A nanobody against a Rhabditomorpha GOLD domain-containing protein

The starting design was a 113-residue nanobody modelled against the strands of a GOLD domain-containing protein from Rhabditomorpha. Structures and outcomes alike were computed, not measured.

Target sequence: MNKSIEGHSLTKTATAGKLVWSYTTSGDVDFEIVRRDAGKEMAIWPKITVTSLKLPEYGNKMVTPGEYILKFTNPTNTWFPAKVNCAAEVFNV

Starting nanobody: DVQLVESGGGLVQPGGSLRLSCAASESNFPLDAMAWYRQGPGEQRELVAVITADGRTDYADSVKGRFTISRDNAKNMVYLLMSNLRPEDTAVYYCNRLLRGPWGQGTQVTVSS

Folding the sequences together gives this model.
Amino acid sequence: MNKSIEGHSLTKTATAGKLVWSYTTSGDVDFEIVRRDAGKEMAIWPKITVTSLKLPEYGNKMVTPGEYILKFTNPTNTWFPAKVNCAAEVFNV
Amino acid sequence: DVQLVESGGGLVQPGGSLRLSCAASESNFPLDAMAWYRQGPGEQRELVAVITADGRTDYADSVKGRFTISRDNAKNMVYLLMSNLRPEDTAVYYCNRLLRGPWGQGTQVTVSS
């Protein structure tokens, strides 16, 4: 049985520039970033499972202006939700 | 709550150097990504540099190669070493968590010929 658990998300409205993010988790999470435009979502960072070792994760990507959603969901085989602490900002160009 | 105190600003000639310091009062500091921001006259606050808890860094293109962010987690300190300063670096500099939070007073850097 696949267990779908509501994730945590952070929405960031970006200008053109370098989107940077950092997060910590208390356990394994699926992480992805999508751009939302007129109700449609397009992946800009593919969903990956992060296996937490209590080290922060960090990434960046050049983006165009728009609305971006950092999504954290429980992996299919996880019994307990992980706690996530995350932040994102944009370096302007 | 966390209090962040910026210091080390001042008046410096173009081409000069300054080291800014940020003292954090809370024990959770070693787990947070930290950042320096700046706000010039009549401008919006902009992100300048980021450092993760484990020491990975990133910079605005306008300061890359001239500024170095660092941290000392044992002392709850973040630093910004600014070299080869230009008049356009004139701003109030703020440190903060990348996550966000209340702003401190900032520290004024003025680069004037």

Numbering runs sequentially along each chain, not by an antibody scheme. The binder's framework residues L47 and A60, with V50 and D58 of CDR2, gathered around target F91. Binder D58 also formed a salt bridge with target K18 and a hydrogen bond to target Y58, against which binder T52 rested. Framework Y37 hydrogen-bonded to target E89. In CDR3, L98 lay against target A87 and E89, and L99 against A87. All mutations below are in the binder.

1. With A53S+D58I, the binder likely ranked below the starting design, which remained the current lead. In CDR2, A53 had only grazed target P56, whereas D58 had made polar bonds to target K18 and Y58 that isoleucine cannot form. That loss was a plausible cause, though the mutant had no reliable pose to inspect.

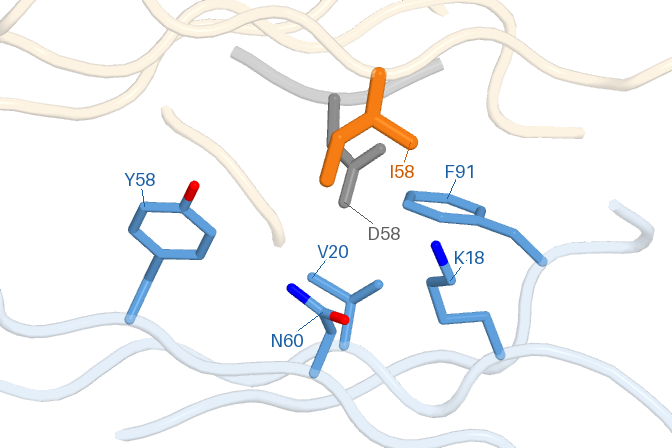
D58I near target K18, Y58 and F91, with the old side chain gray, the new one orange and target residues blue. Each close-up shows one of several predicted models, with close polar atoms joined by dashes; the text counts only contacts that most of the models share.

2. According to the prediction, T52S+D58E bound far worse than the current lead, and its placement was uncertain. Serine removed a methyl group from the residue resting on target Y58. Glutamate kept the charge but added length, perhaps too much for the spacing of target K18 and Y58.

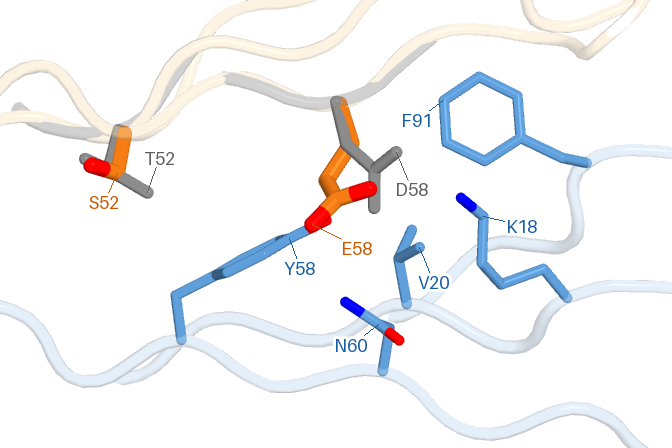
T52S+D58E, laid onto the earlier pose, near target K18, Y58 and F91.

3. The modelled interface of A53V+L98K was likely far poorer than the current lead's. Valine added bulk beside target P56, and lysine put a charge where leucine had covered target A87 and E89. The nearby acid evidently offered no rescue, and no dependable pose emerged.

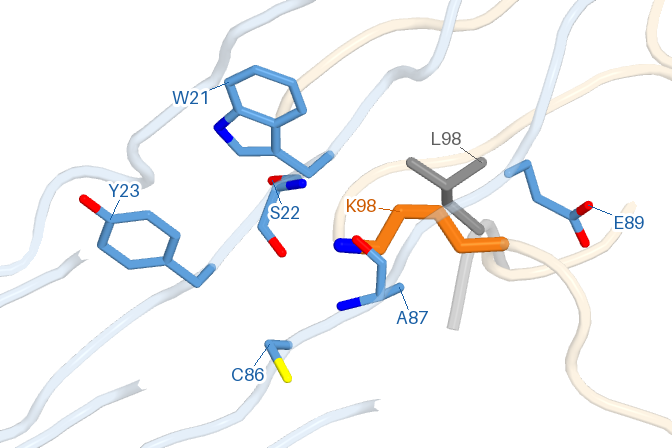
L98K, laid onto the earlier pose, near target W21, A87 and E89.

4. The predicted effect of D58K+L99N on binding was strongly negative relative to the current lead. Lysine replaced the partner of target K18 with a like charge, while asparagine made the contact with target A87 polar. Repulsion was a reasonable suspect, but the docking was too uncertain to confirm it.

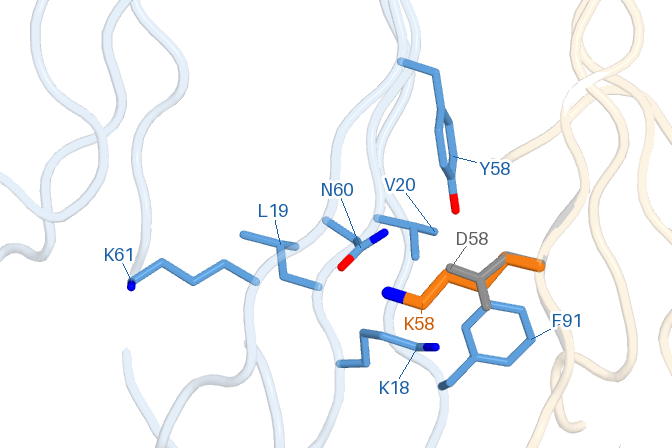
D58K, laid onto the earlier pose, near target K18, Y58 and N60.

5. With Y59F+L98G, the binder was expected to fall below the current lead. Y59 in CDR2 had just brushed target K18 and F91, and lost only a hydroxyl. Glycine removed the whole side chain covering target A87 and E89, probably the greater disturbance. The mutant found no settled position.

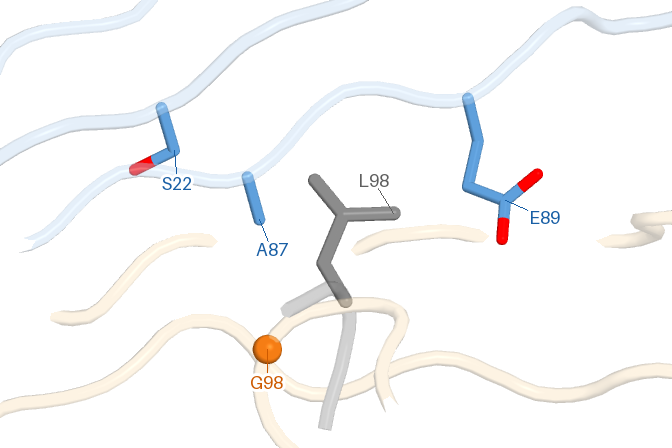
L98G, laid onto the earlier pose, near target S22, A87 and E89.

6. The prediction had A53P+D58E binding far worse than the current lead, without a trustworthy pose. Proline constrained the backbone near target P56. This second loss involving glutamate, with a different companion, suggested that negative charge alone was not enough opposite target K18.

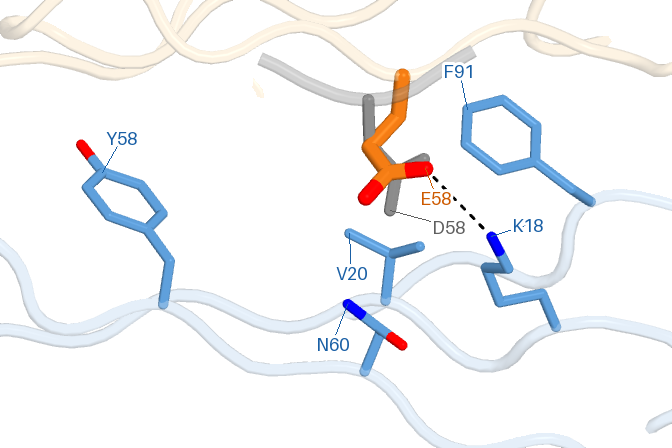
D58E near target K18, Y58, N60 and F91.

7. The computed interface of L31A+L98S was likely weaker than the current lead's, and its geometry was unresolved. L31 in CDR1 had made no consistent target contact. Suspicion therefore fell more on the small, polar serine, which could hardly cover target A87 and E89 as leucine had.

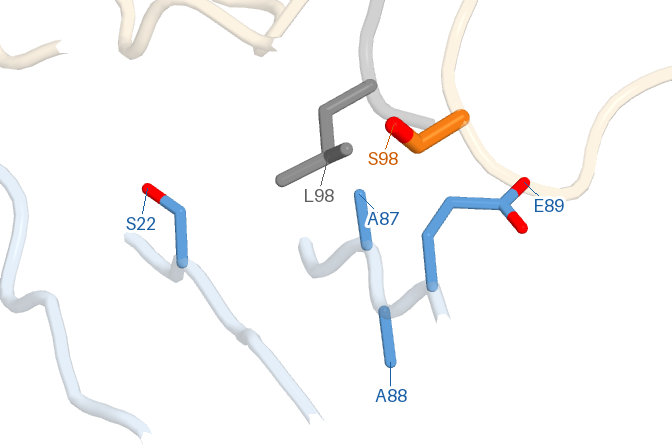
L98S near target S22, A87 and E89.

8. The modelled effect of A33H+D58F was negative, so the starting design remained the current lead. Histidine brought a ring to a CDR1 site that had scarcely reached target S22. Phenylalanine gave up the polar bonds to target K18 and Y58. No reliable pose showed whether crowding or lost bonds mattered more.

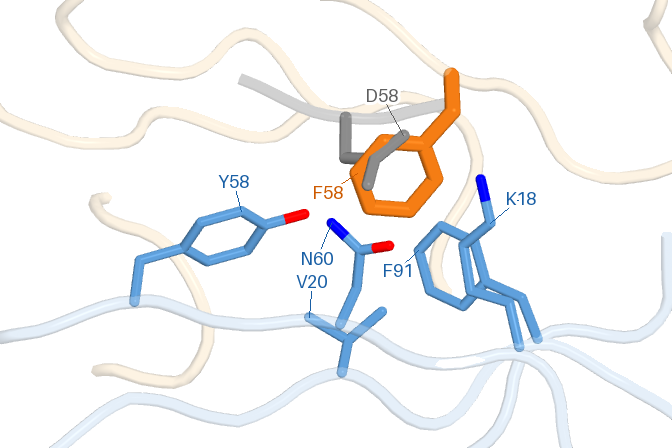
D58F near target K18, Y58 and F91.

9. With Y59F+L99R, the binder likely ranked far above the current lead, and it took over that role. F59 still only skimmed target K18 and F91, and R99 lay against target A87 as leucine had. These contacts did not explain the gain, and neither mutation could be credited alone.

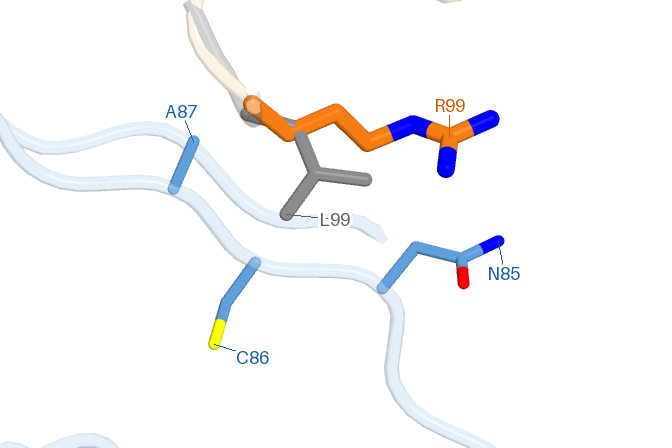
L99R near target N85, C86 and A87.

10. According to the prediction, A53L+F59L bound far worse than the current lead and could not be placed with confidence. A53 had by now settled against target P56, where leucine may have been too bulky. F59 had little target contact, but losing its ring could have altered support for CDR2.

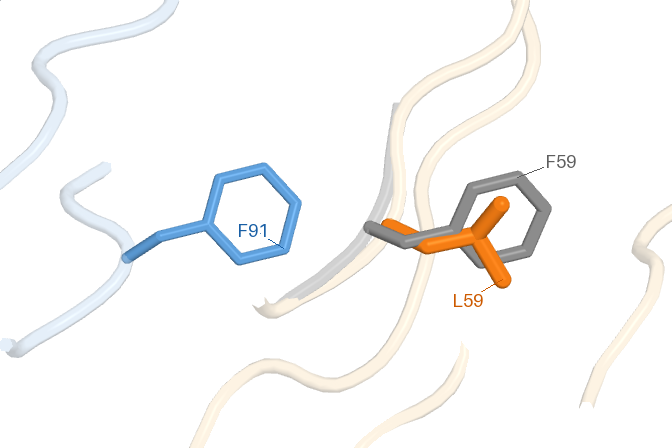
F59L, laid onto the earlier pose, near target F91.

11. The modelled interface of R99N+R100K was likely on a par with that of the current lead, which was kept. N99 preserved the contact with target A87. In CDR3, R100 had formed a salt bridge with target E89, whereas K100 made no lasting contact. Neither arginine appeared indispensable in this combination.

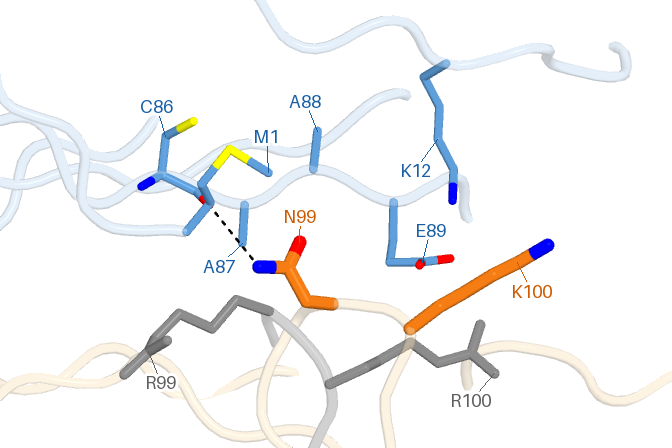
R99N+R100K near target K12, A87 and E89.

12. The predicted effect of V50Y+D58F was strongly negative against the current lead, with no credible pose. Both original residues had touched target F91, and D58 had bonded to target K18, Y58 and now N60. Two aromatic rings probably crowded this patch while erasing those polar interactions.

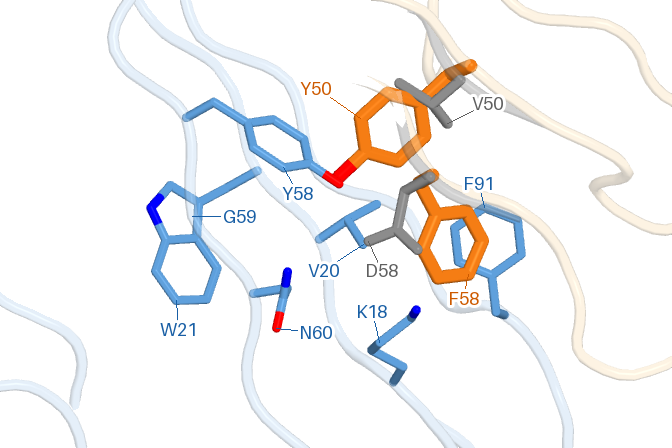
V50Y+D58F, laid onto the earlier pose, near target K18, Y58, N60 and F91.

13. With T52F+R56L, the binder likely ranked alongside the current lead and did not replace it. F52 kept contact with target Y58 and reached S22. In CDR2, L56 traded arginine's hydrogen bond to the target P56 backbone for contact with target Y58. Binder L98 gained target V20, but binder D58 lost its hydrogen bond to target Y58 and R99 slipped from A87. Gains and losses may have cancelled.

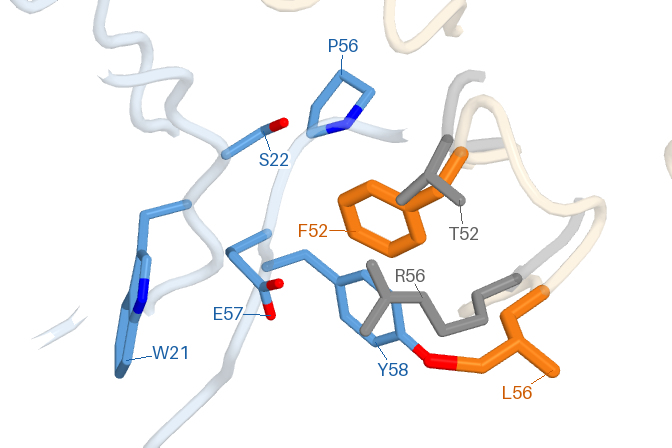
T52F+R56L near target S22, P56 and Y58.

14. The prediction had A33V+A53P binding better than the current lead, and both mutations were carried forward. V33 pressed against target S22 and P56, where alanine had barely reached S22, and P53 stayed against P56. Binder V50 gained target Y58 and L98 gained target V20 and W21, although R56 lost its backbone hydrogen bond. Compact nonpolar groups seemed to improve the fit. Proline's presence here also pointed toward D58E as the liability in mutant 6.

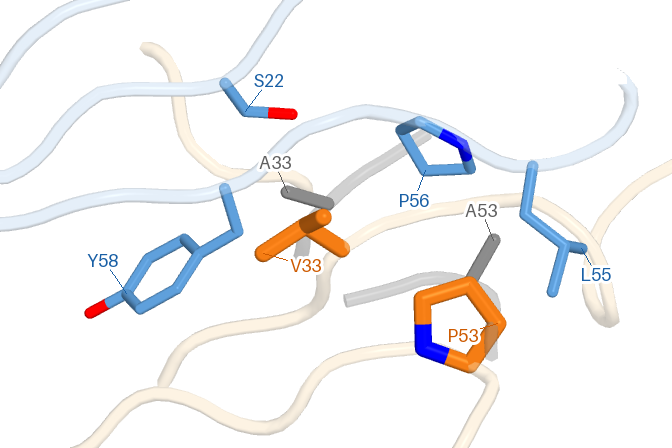
A33V+A53P near target S22, L55, P56 and Y58.

15. The computed interface of R56S+R100I was likely far poorer than the current lead's, and no firm pose remained. R56 had only grazed target P56 and Y58. R100 had paired with target E89, though close to the like charge of target K12. Since mutant 11 tolerated losing that bridge, the cause may have been a nonpolar residue at 100 or the shortening at 56.

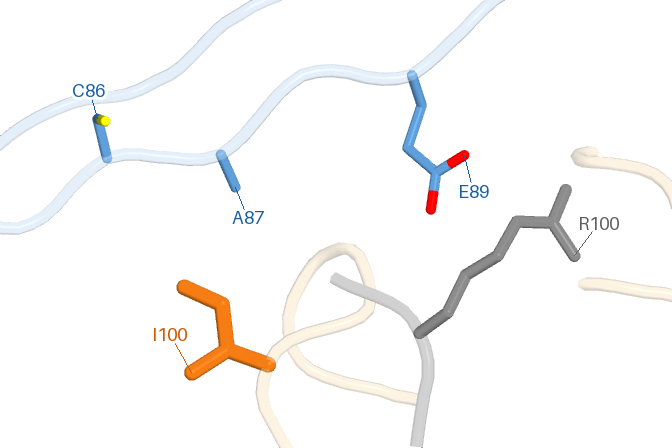
R100I, laid onto the earlier pose, near target C86, A87 and E89.

16. The expected effect of T52S+F59Y on binding was negative, and the current lead stood. S52 still met target Y58, while Y59 brushed target F91 but no longer K18. Binder L31 gained target L55 and R56 gained target Y58. However, V33 and P53 both left target P56, and binder D58 no longer lay against target Y58. That loosening may have outweighed the gains.

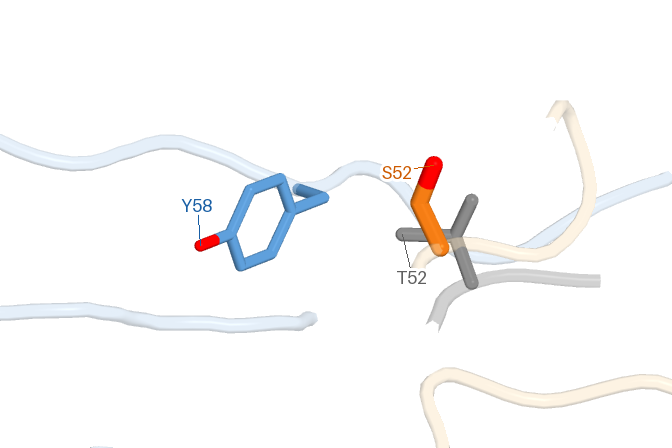
T52S beside target Y58.

17. With D54R+R99G, the binder likely ranked above the current lead and replaced it. In CDR2, R54 rested against target L55, which aspartate had hardly reached, plausibly using the nonpolar stretch of its longer side chain. Binder R56 gained contact with target Y58. G99, like the arginine before it, only skirted target A87 and E89. The two mutations were not tested separately.

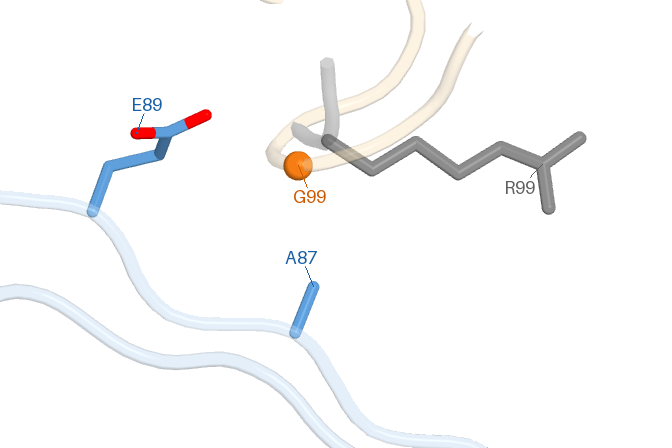
R99G near target A87 and E89.

Mutant 17 was the best design overall. It carried A33V+A53P+D54R+Y59F+L99G, had a confidently modelled interface, and was predicted to bind far better than the start.

Final nanobody: DVQLVESGGGLVQPGGSLRLSCAASESNFPLDVMAWYRQGPGEQRELVAVITPRGRTDFADSVKGRFTISRDNAKNMVYLLMSNLRPEDTAVYYCNRLGRGPWGQGTQVTVSS

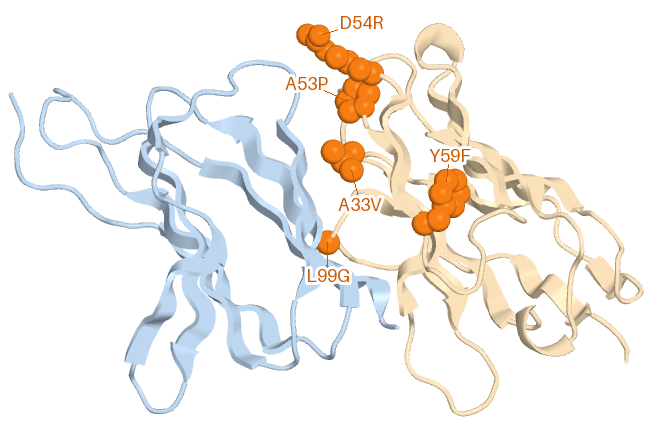
The final complex, with the target pale blue, the binder pale orange and side chains that differ from the start as orange spheres.

For this target, the predictions favored aspartate at binder 58, pairing with target K18 and hydrogen-bonding to target Y58 and N60. They also favored leucine at binder 98, which finally covered target V20, W21 and E89. Every mutant that changed either position ranked lower, though each carried a second mutation. Binder L47, V50 and A60 provided nonpolar contact with target F91, and Y37 hydrogen-bonded to target E89.

Around target L55, P56 and Y58, the preferred set was compact V33 and P53 with long R54, supported by binder L31, T52 and R56. Phenylalanine at binder 59 accompanied the large predicted gain, for unclear reasons. Position 99 was permissive, with arginine, asparagine and glycine all appearing in competitive designs.

The predictions argued chiefly against lengthening, neutralizing or reversing the acid at binder 58, and against a small or charged residue at 98. More tentatively, they disfavored rings at 33 and 50, leucine at 53 or 59, serine at 52, and the pairing of serine at 56 with isoleucine at 100.